Practice Problems: Mutations in a Minibinder Against a Phage Protein

The target is a phage protein from Lactobacillaceae, and the chain shown may be only one of its domains. The binder is a minibinder of 91 residues. Every structure and every effect on binding described here is computed; nothing was measured.

Target sequence: MSDDELLLILKTNLGISSTTRDTYLKPLLKSTRDELVNQKGIPVDDVTSEMFLVDLTAFRYRNRGEGVMPRNLAYRLHNLMIHRQGEQSRAASTDGGGD

Starting binder sequence: SDELEVIKATIKAIARFAKKIIKEIKKAKENGEDPDELIDNLENLKRLRNLILDRIKKSPNFSPEDKRELIKEIEEGWAEVFKEEEKELLQ

Predicted structure:
């Protein structure tokens, strides 16, 4: 899914039907994606991580970027990170077999 | 109108995302992985579809004829999602 398509889904989640908030929502979605990619090692390239990105961005919008991540989102983040560690381990074994 | 085209694009995006999730649920089941998070995500997309339908029905910005046409288009576009769900996930 493109960020433009994810933005449409995010806005539906938030109950927003206009474009007046797009100048705030687009950067929020992008910064949230960048955090997942650069700080958590989650490339946001599958449906599970894309849906998590949307839900986390919605949470941040509703809570003005503050507050403790809800337990369900923290659980989903933990699972995404575990899944990535498993993929990285398998990929390193396959690609780095000359170790 | 621009609002009409945005709603159409939104429904198409949600439907496309739902189809991708259905494929991943099938794959998770085949791999012995737990599909519950994917199933929850699919149900959330269905809820978003229903929210959009409700907004269309209640909107003062569309004529009754435009509402009927838009709802019909949405239902027709989502018929494939429900058919794929039945085929791949239920039977």
């Amino acid at each position: 899914m493109s960020d433009d398509e994810l933005l449409l889904i995010l806005k539906t989640n938030l109950g927003i039907s206009s474009t007046t908030r797009d100048t705030y929502l687009k950067p929020l979605l992008k910064s949230t994606r960048d955090e997942l990619v650069n700080q958590k090692g989650i490339p946001v390239d599958d449906v599970t991580s894309e849906m998590f990105l949307v839900d986390l961005t919605a949470f941040r919008y509703r809570n003005r970027g503050e507050g403790v991540m809800p337990r369900n989102l923290a659980y989903r983040l933990h699972n995404l990170m575990i899944h990535r560690q498993g993929e990285q381990s398998r990929a390193a074994s396959t690609d780095g077999g000359g170790d | 109108s621009d609002e009409l085209e945005v709603i159409k694009a939104t429904i198409k995006a949600i439907a496309r995302f739902a189809k991708k999730i259905i494929k991943e649920i099938k794959k998770a089941k085949e791999n012995g992985e737990d599909p519950d998070e994917l199933i929850d995500n699919l149900e959330n997309l269905k809820r978003l579809r229903n929210l959009i339908l409700d907004r269309i029905k209640k909107s003062p910005n569309f004529s009754p004829e435009d509402k009927r046409e838009l709802i019909k288009e949405i239902e027709e576009g989502w018929a494939e999602v429900f058919k794929e769900e039945e085929k791949e996930l239920l039977q």

The target's site combines helix residues (E5, L8, I9, K11, T12, N13, V47, T48, M51, D55, R76) with loop residues M1 and G15 to T19. It offers a greasy patch around I9, V47 and M51, a polar loop, and scattered charges. In the starting model, binder helix 1 lies over the patch, with F17 touching the target's M1, I9, V47, E50 and M51 and R16 forming a salt bridge with its E5. Binder helix 2 adds N41 and L45 against the target's M51, E37 paired with its R76, and R55 hydrogen-bonded to the backbone of its T12. Each variant below is compared with the current lead, which is at first the starting design.

1. Problem: The mutation I14S is in binder helix 1, where I14 makes marginal contact with the target's I9 and T12. What does serine do here? Solution: The variant is predicted to be severely damaging, and the starting design remains the lead. The model no longer settles on a trustworthy binding arrangement, so no new contacts can be read. A likely reason is that small, polar serine gives up greasy surface facing I9.

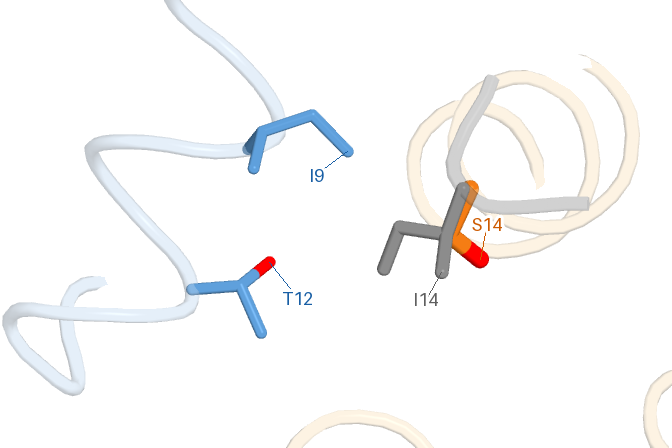
Close-up of I14S, with the old side chain gray, the new one orange, and the target's I9 and T12 blue. Dashes in these pictures mark polar contacts in a single prediction; the discussion ignores those that don't recur across predictions.

2. Problem: The variant E3D/D36E/L51N changes one residue in the binder's leading loop and two in helix 2. None of the three old residues has a steady target contact. Does the combination matter? Solution: It is computed to be highly favorable and becomes the current lead. D3 now forms a backbone-to-backbone hydrogen bond with the target's S17, D2 hydrogen-bonds to S17, and V6 rests on S17 and S18. E36 and N51 still touch nothing steadily. The gain probably reflects this new hold on the polar loop, but the three mutations came together and cannot be credited separately.

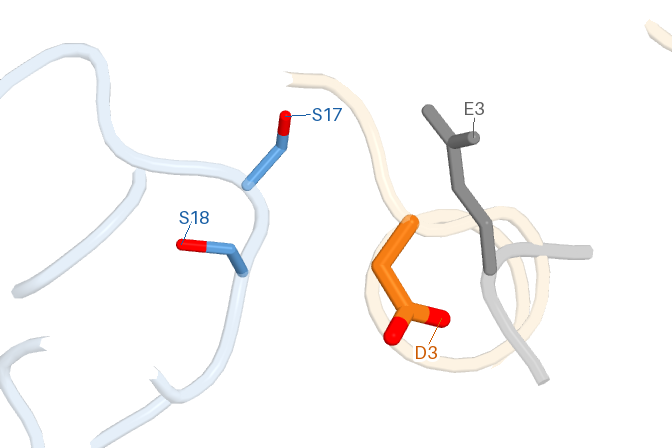
Close-up of E3D with the target's S17 and S18.

3. Problem: E24G removes a helix 1 side chain that lies against the target's V47. Can the binder spare it? Solution: The mutation is predicted to be severely damaging, so the lead is unchanged. G24 has no steady contact, probably because glycine has no side chain to cover V47. The binder's D3 and V6 also lose their contacts with the target's loop, a distant effect that the contacts do not explain.

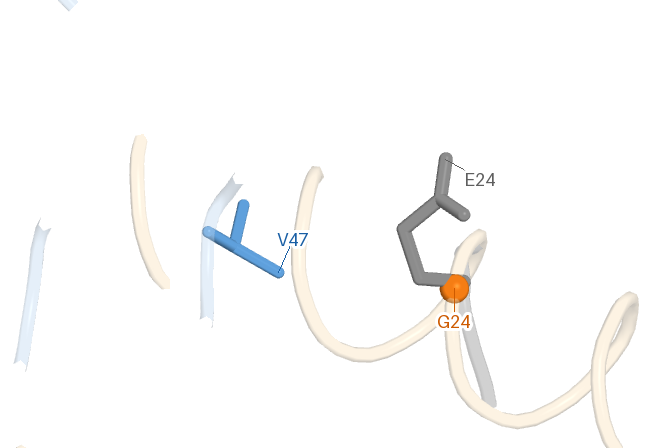
Close-up of E24G with the target's V47.

4. Problem: V6N/T10V/F17I/I52S alters four contact residues. On the target, V6 touches S17 and S18, T10 touches L8, F17 covers M1, I9, V47, E50 and M51, and I52 touches T12. How does the set fare? Solution: It is computed to be very unfavorable, and the lead stays. No reliable binding arrangement emerges. Asparagine and serine replace greasy side chains with polar ones, which may contribute, but the four effects cannot be separated.

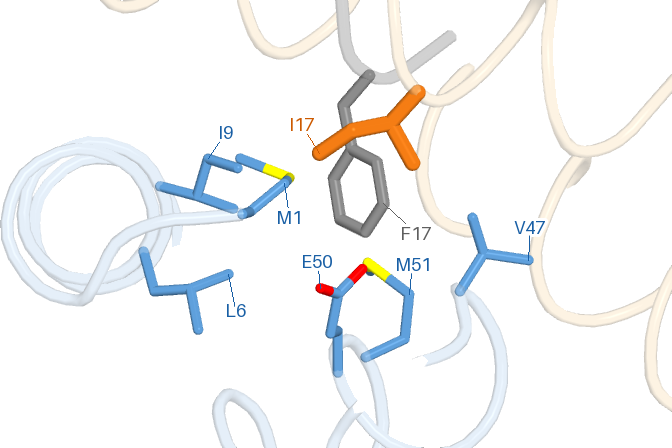
Close-up of F17I with the target's M1, L6, I9, V47, E50 and M51.

5. Problem: F17V tests the center of helix 1 alone. The old phenylalanine touches the target's M1, I9, V47, E50 and M51. Is valine enough? Solution: No; it is predicted to be severely damaging, and the lead is kept. V17 reaches only M1, most likely because it is too small to span the patch. Elsewhere, the binder's T10 gains contact with the target's T12, while D2 still touches S17 but loses its hydrogen bond.

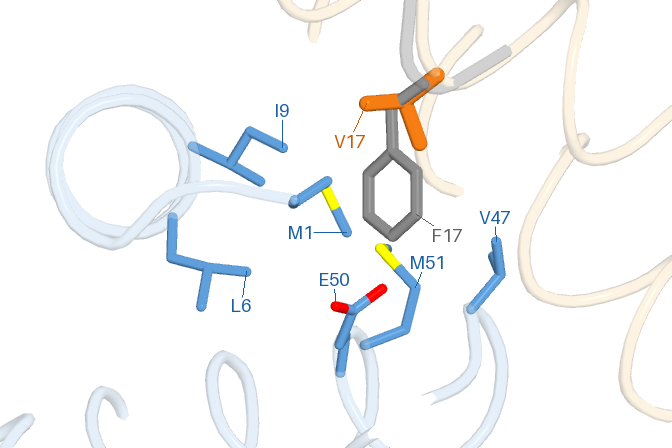
Close-up of F17V with the target's M1, L6, I9, V47, E50 and M51.

6. Problem: F17M/N41Q/N44Y combines the same helix 1 position with two in helix 2. F17 has the contacts just described, N41 lies against the target's M51, and N44 only grazes M51. What happens? Solution: The variant is computed to be very unfavorable and is not carried forward. Yet M17 keeps M1, I9, V47 and M51, Q41 keeps M51, and Y44 touches M51 and hydrogen-bonds to the target's N13. The binder's K20 also gains a salt bridge with the target's E50. Against this, D2, D3 and V6 all lose S17, which may outweigh the gains; no single mutation can be blamed.

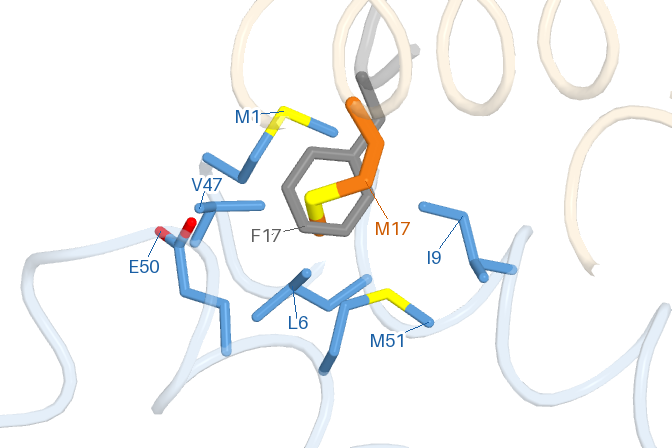
Close-up of F17M with the target's M1, L6, I9, V47, E50 and M51.

7. Problem: V6A trims a helix 1 side chain that rests on the target's S17 and S18. Does the trim matter? Solution: It is predicted to be severely damaging, leaving the lead in place. A6 has no steady contact, and the binder's D2, D3 and R55 all lose their hydrogen bonds to S17. Alanine is probably too small to reach the loop.

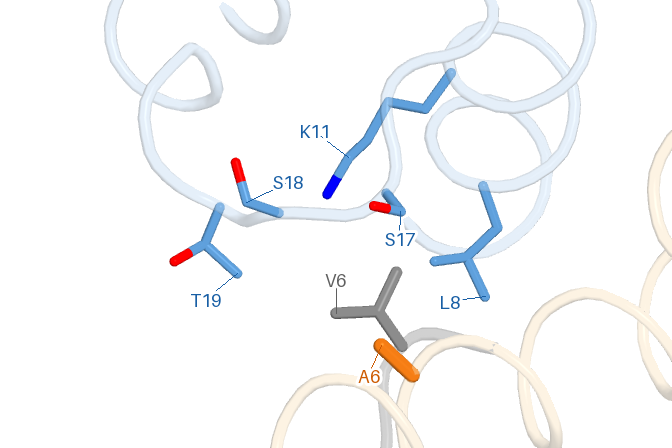
Close-up of V6A with the target's L8, K11, S17, S18 and T19.

8. Problem: A13R puts a long, charged side chain where a small helix 1 residue touches the target's E5. Can the interface absorb it? Solution: The mutation is computed to be very unfavorable, and the lead does not change. R13 forms a salt bridge with the target's D55, but the whole binder sits differently. The likely reason is size: arginine does not fit where alanine did.

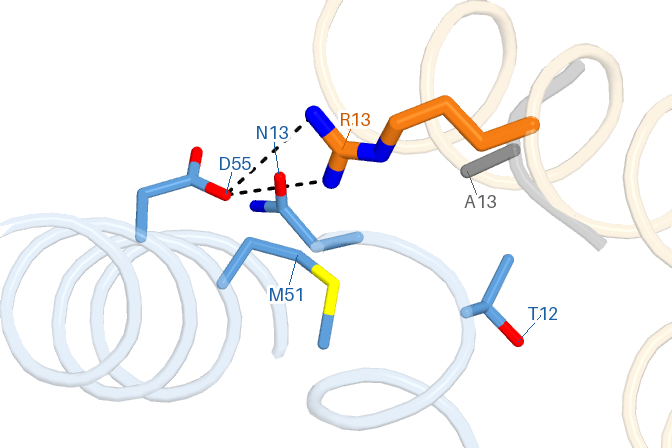
Close-up of A13R, the old binder laid onto the new pose, with the target's T12, N13, M51 and D55.

9. Problem: E86R reverses a charge in binder helix 3, at a residue with no steady target contact. Is there any effect? Solution: It is predicted to be advantageous and becomes the current lead. R86 still has no steady contact with the target, so the contacts do not explain the gain.

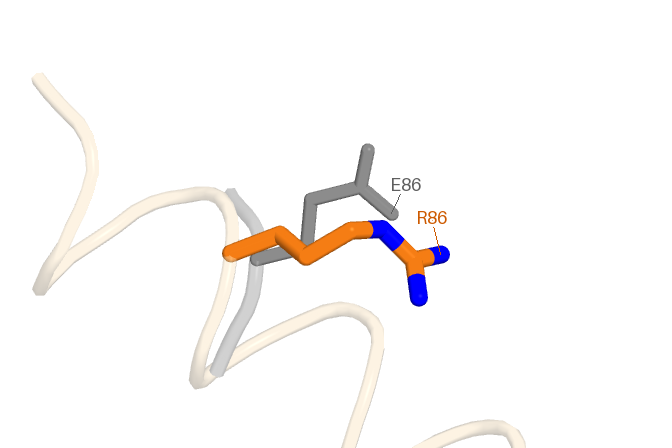
Close-up of E86R, with no target residue near enough to be drawn.

10. Problem: D2P/D3E/V6E/R16K reworks the binder's leading end. D2 hydrogen-bonds to the target's S17, D3 bonds to it backbone to backbone, V6 rests on S17 and S18, and R16 pairs with E5. What is the net effect? Solution: The variant is computed to be very unfavorable, so the lead stands. E6 gains a salt bridge with the target's K11 and touches L8, and K16 keeps the E5 salt bridge while adding M1. But P2 and E3 have no steady contact, and the binder's I7 loses S17 as well. Losing the loop is the likely cost, though the four mutations are not separated.

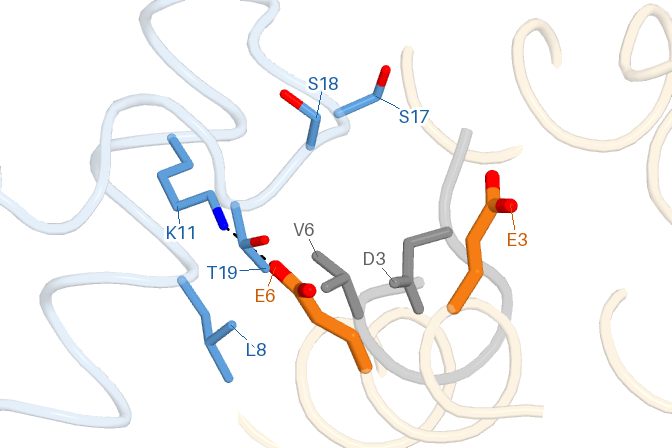
Close-up of V6E and D3E with the target's L8, K11, S17, S18 and T19.

11. Problem: R55L changes a helix 2 residue whose side chain now hydrogen-bonds to the backbone of the target's G15 and to S17. Can leucine stand in? Solution: It is predicted to be severely damaging, and the lead is retained. L55 only skims G15, and the binder's D2, D3 and V6 lose S17 too. Leucine's greasy side chain cannot form hydrogen bonds, which probably starts the loss.

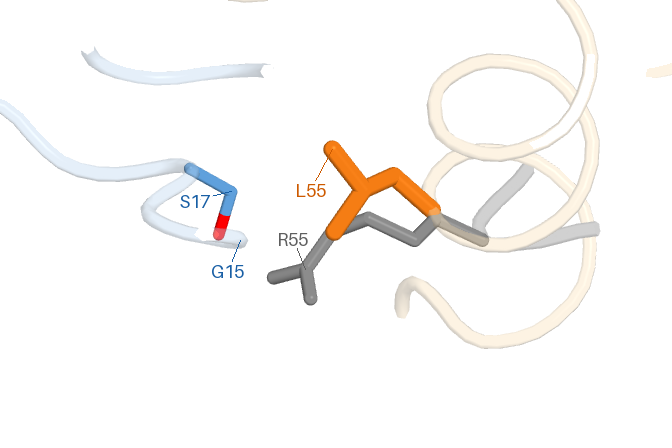
Close-up of R55L with the target's G15 and S17.

12. Problem: A9S/F17H/K20H changes three helix 1 residues. On the target, A9 touches L8, F17 covers M1, I9, V47, E50 and M51, and K20 touches M1 and V47. Does a more polar face work? Solution: The set is computed to be very unfavorable; the lead is unaffected. No dependable arrangement is modeled. Histidine is more polar than phenylalanine and may suit the greasy patch poorly, but the contributions are mixed.

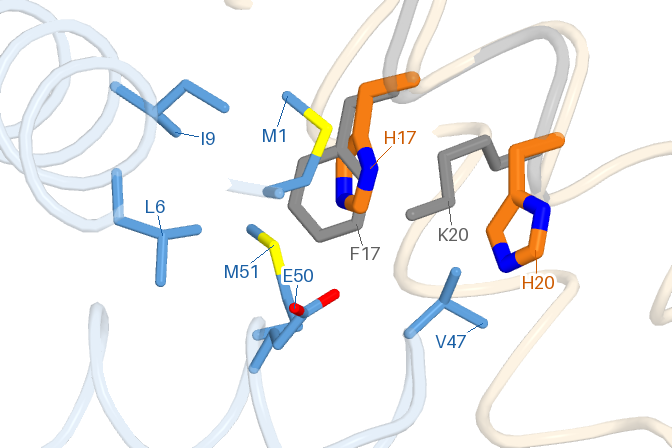
Close-up of F17H and K20H, laid onto the earlier design's pose, with the target's M1, L6, I9, V47, E50 and M51.

13. Problem: V6A/I14T/R16Q/E24V spreads four mutations along helix 1. V6 rests on the target's S17 and S18, I14 on T12, and E24 on V47, while R16 pairs with E5. How do they combine? Solution: They are predicted to be severely damaging, and the lead remains. The model finds no convincing arrangement. V6A was already damaging by itself in an earlier lead, so it may well contribute here; the other three shares are unknown.

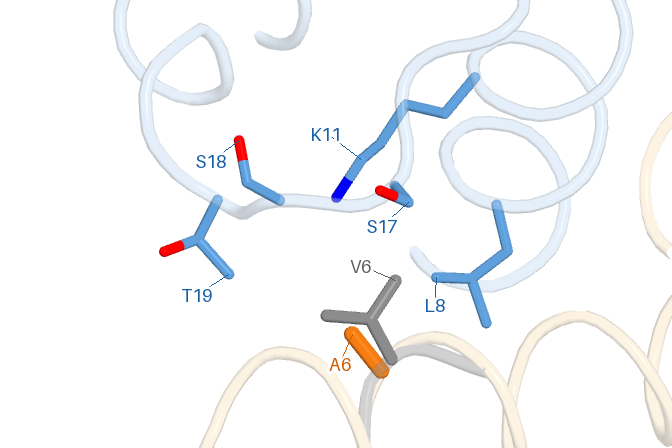
Close-up of V6A with the target's L8, K11, S17, S18 and T19.

14. Problem: V6E/T10Q/F17L/F62L changes three helix 1 residues and one in a loop. V6 rests on the target's S17 and S18, T10 grazes L8 and T12, F17 covers M1, I9, V47, E50 and M51, and F62 has no steady contact. What is the result? Solution: The variant is computed to be favorable and becomes the current lead. E6 adds a salt bridge with the target's K11 while keeping S17 and S18. Q10 touches L8 and hydrogen-bonds to T12 and to the backbone of I16. L17 gives up only E50, and L62 remains without contact. The added polar and charged contacts probably help, but no mutation is isolated.

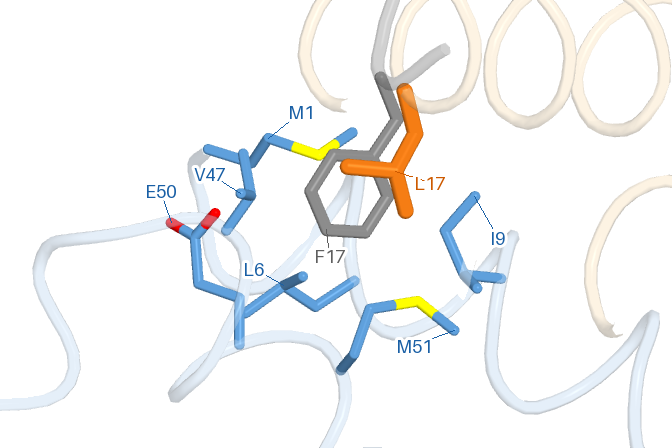
Close-up of F17L with the target's M1, L6, I9, V47, E50 and M51.

15. Problem: S1N/Q10F/A13P again targets the binder's leading end. S1 grazes the target's S17 and S18, Q10 has the contacts just gained, and A13 touches L8. Can they change together? Solution: The variant is predicted to be severely damaging, and the lead holds. No believable arrangement results. Phenylalanine cannot replace glutamine's side-chain hydrogen bonds, a possible factor among three.

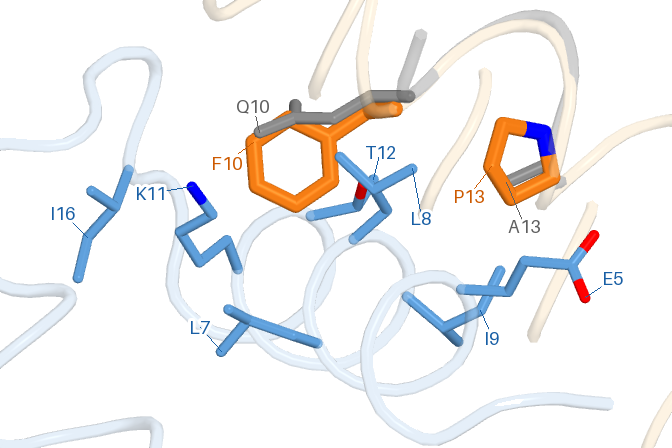
Close-up of Q10F and A13P, laid onto the earlier design's pose, with the target's E5, L7, L8, I9, K11, T12 and I16.

16. Problem: D2E lengthens an acidic side chain in the leading loop, where D2 touches the target's S17. Does the length matter? Solution: The mutation is predicted to be tolerated, with essentially no change, and the lead is not replaced. E2 still touches S17, and the charge is the same, which likely accounts for the neutral result.

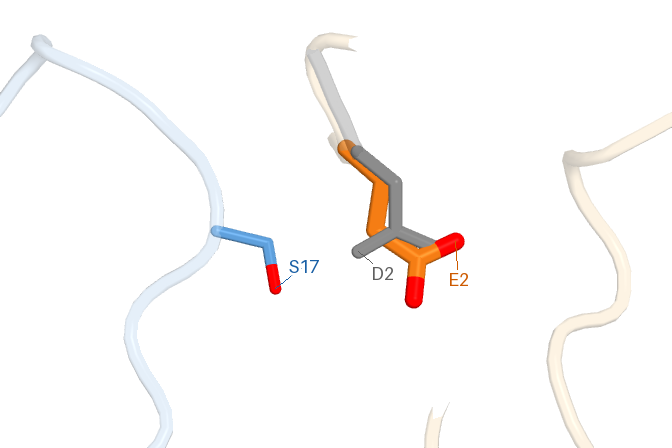
Close-up of D2E with the target's S17.

17. Problem: S1A/D3I/N41W/R55K touches both ends of the interface. S1 grazes the target's S17 and S18, D3 bonds to S17 through its backbone, N41 touches M51, and R55 touches G15 and hydrogen-bonds to S17. What follows? Solution: The variant is computed to be very unfavorable, so the lead persists. W41 spreads over the target's V47, T48 and M51, and K55 still hydrogen-bonds to S17 and to the backbone of G15. However, A1 has no steady contact, I3 loses the backbone bond, and the binder's D2 loses S17. The weakened hold on the loop may explain the result, without singling out a mutation.

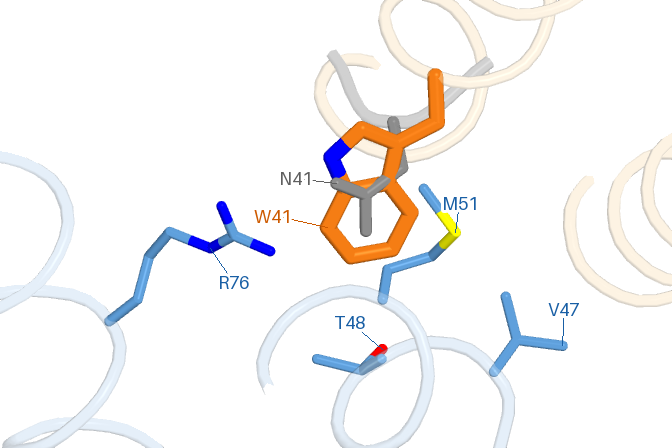
Close-up of N41W with the target's V47, T48, M51 and R76.

18. Problem: R55P replaces the helix 2 arginine that touches the target's G15 and hydrogen-bonds to S17. Is proline acceptable? Solution: It is predicted to be damaging, though less drastically than many variants here, and the lead stays. P55 has no steady contact, and the binder's D2 and D3 lose S17, while A13 gains I9. Proline's side chain has no charge and cannot hydrogen-bond, a probable reason.

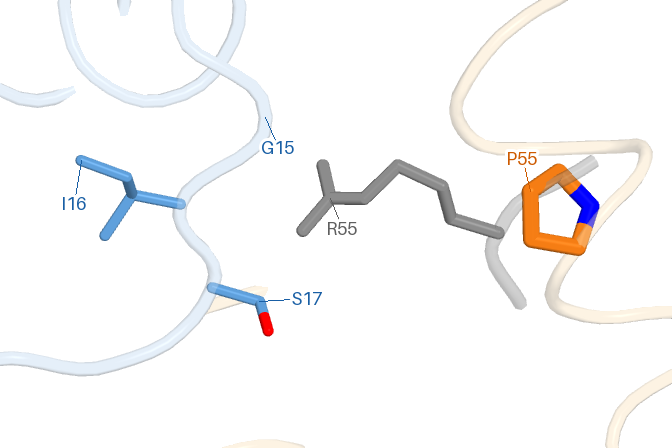
Close-up of R55P with the target's G15, I16 and S17.

19. Problem: E6K/I14V/R16D/R55Q includes two charge reversals. E6 pairs with the target's K11 and touches S17 and S18, I14 touches I9 and T12, R16 pairs with E5, and R55 touches G15 and hydrogen-bonds to S17. What is the outcome? Solution: The variant is computed to be very unfavorable, and the lead is unchanged. V14 keeps both contacts, but K6 only grazes the loop, D16 has no steady contact, and Q55 barely reaches G15. The reversals place like charges near K11 and E5, a likely but not isolated cause.

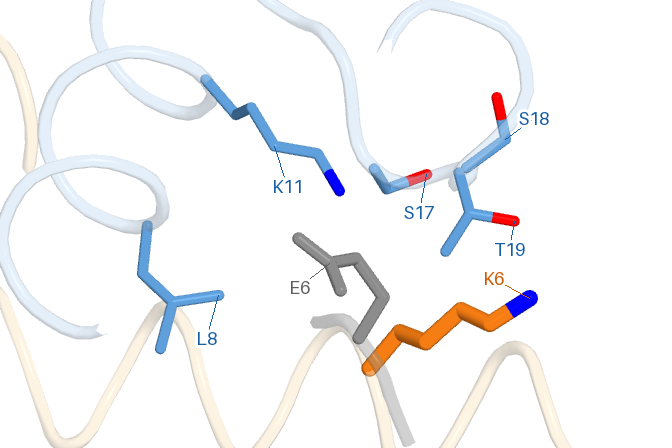
Close-up of E6K with the target's L8, K11, S17, S18 and T19.

The best design overall is the variant from problem 14, which is predicted to bind far better than the starting design. It carries E3D, V6E, T10Q, F17L, D36E, L51N, F62L and E86R.

Best binder sequence: SDDLEEIKAQIKAIARLAKKIIKEIKKAKENGEDPEELIDNLENLKRLRNNILDRIKKSPNLSPEDKRELIKEIEEGWAEVFKEERKELLQ

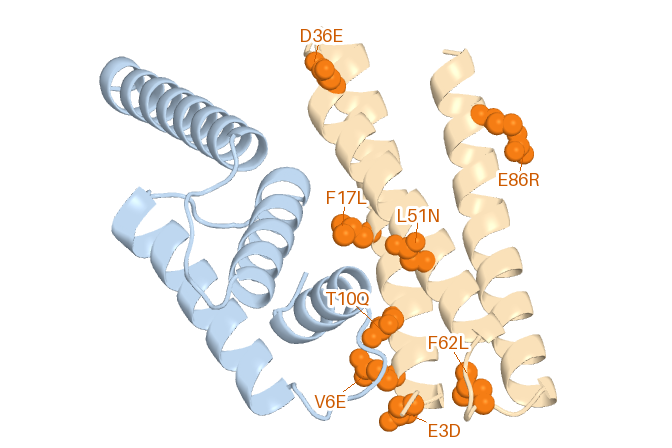
The whole complex, target pale blue and binder pale orange, with side chains that differ from the start as orange spheres.

What does this target want from a binder? The predictions favor a greasy side chain at binder position 17, large enough to cover the target's M1, I9, V47 and M51. Phenylalanine and leucine both appear in leads, valine alone is too small, and methionine keeps these contacts but appears only in a failed combination. Position 14 also favors a greasy residue, since serine alone is damaging. Position 13 favors something small, as arginine shifts the whole binder, and position 24 needs a side chain over V47, which glycine lacks.

The target's polar loop matters as much. The models favor an acidic residue at position 2, a backbone bond from position 3 to S17, and arginine at position 55, where leucine and proline each fail alone. Position 6 must reach the loop: valine and glutamate both serve in leads, and alanine does not. Glutamate there can also pair with K11, and glutamine at 10 can add hydrogen bonds, though their separate value is untested. A positive charge at 16 suits E5. The predictions advise against shrinking these contact residues, reversing charges that face K11 or E5, or trading the hold on S17 for new contacts elsewhere.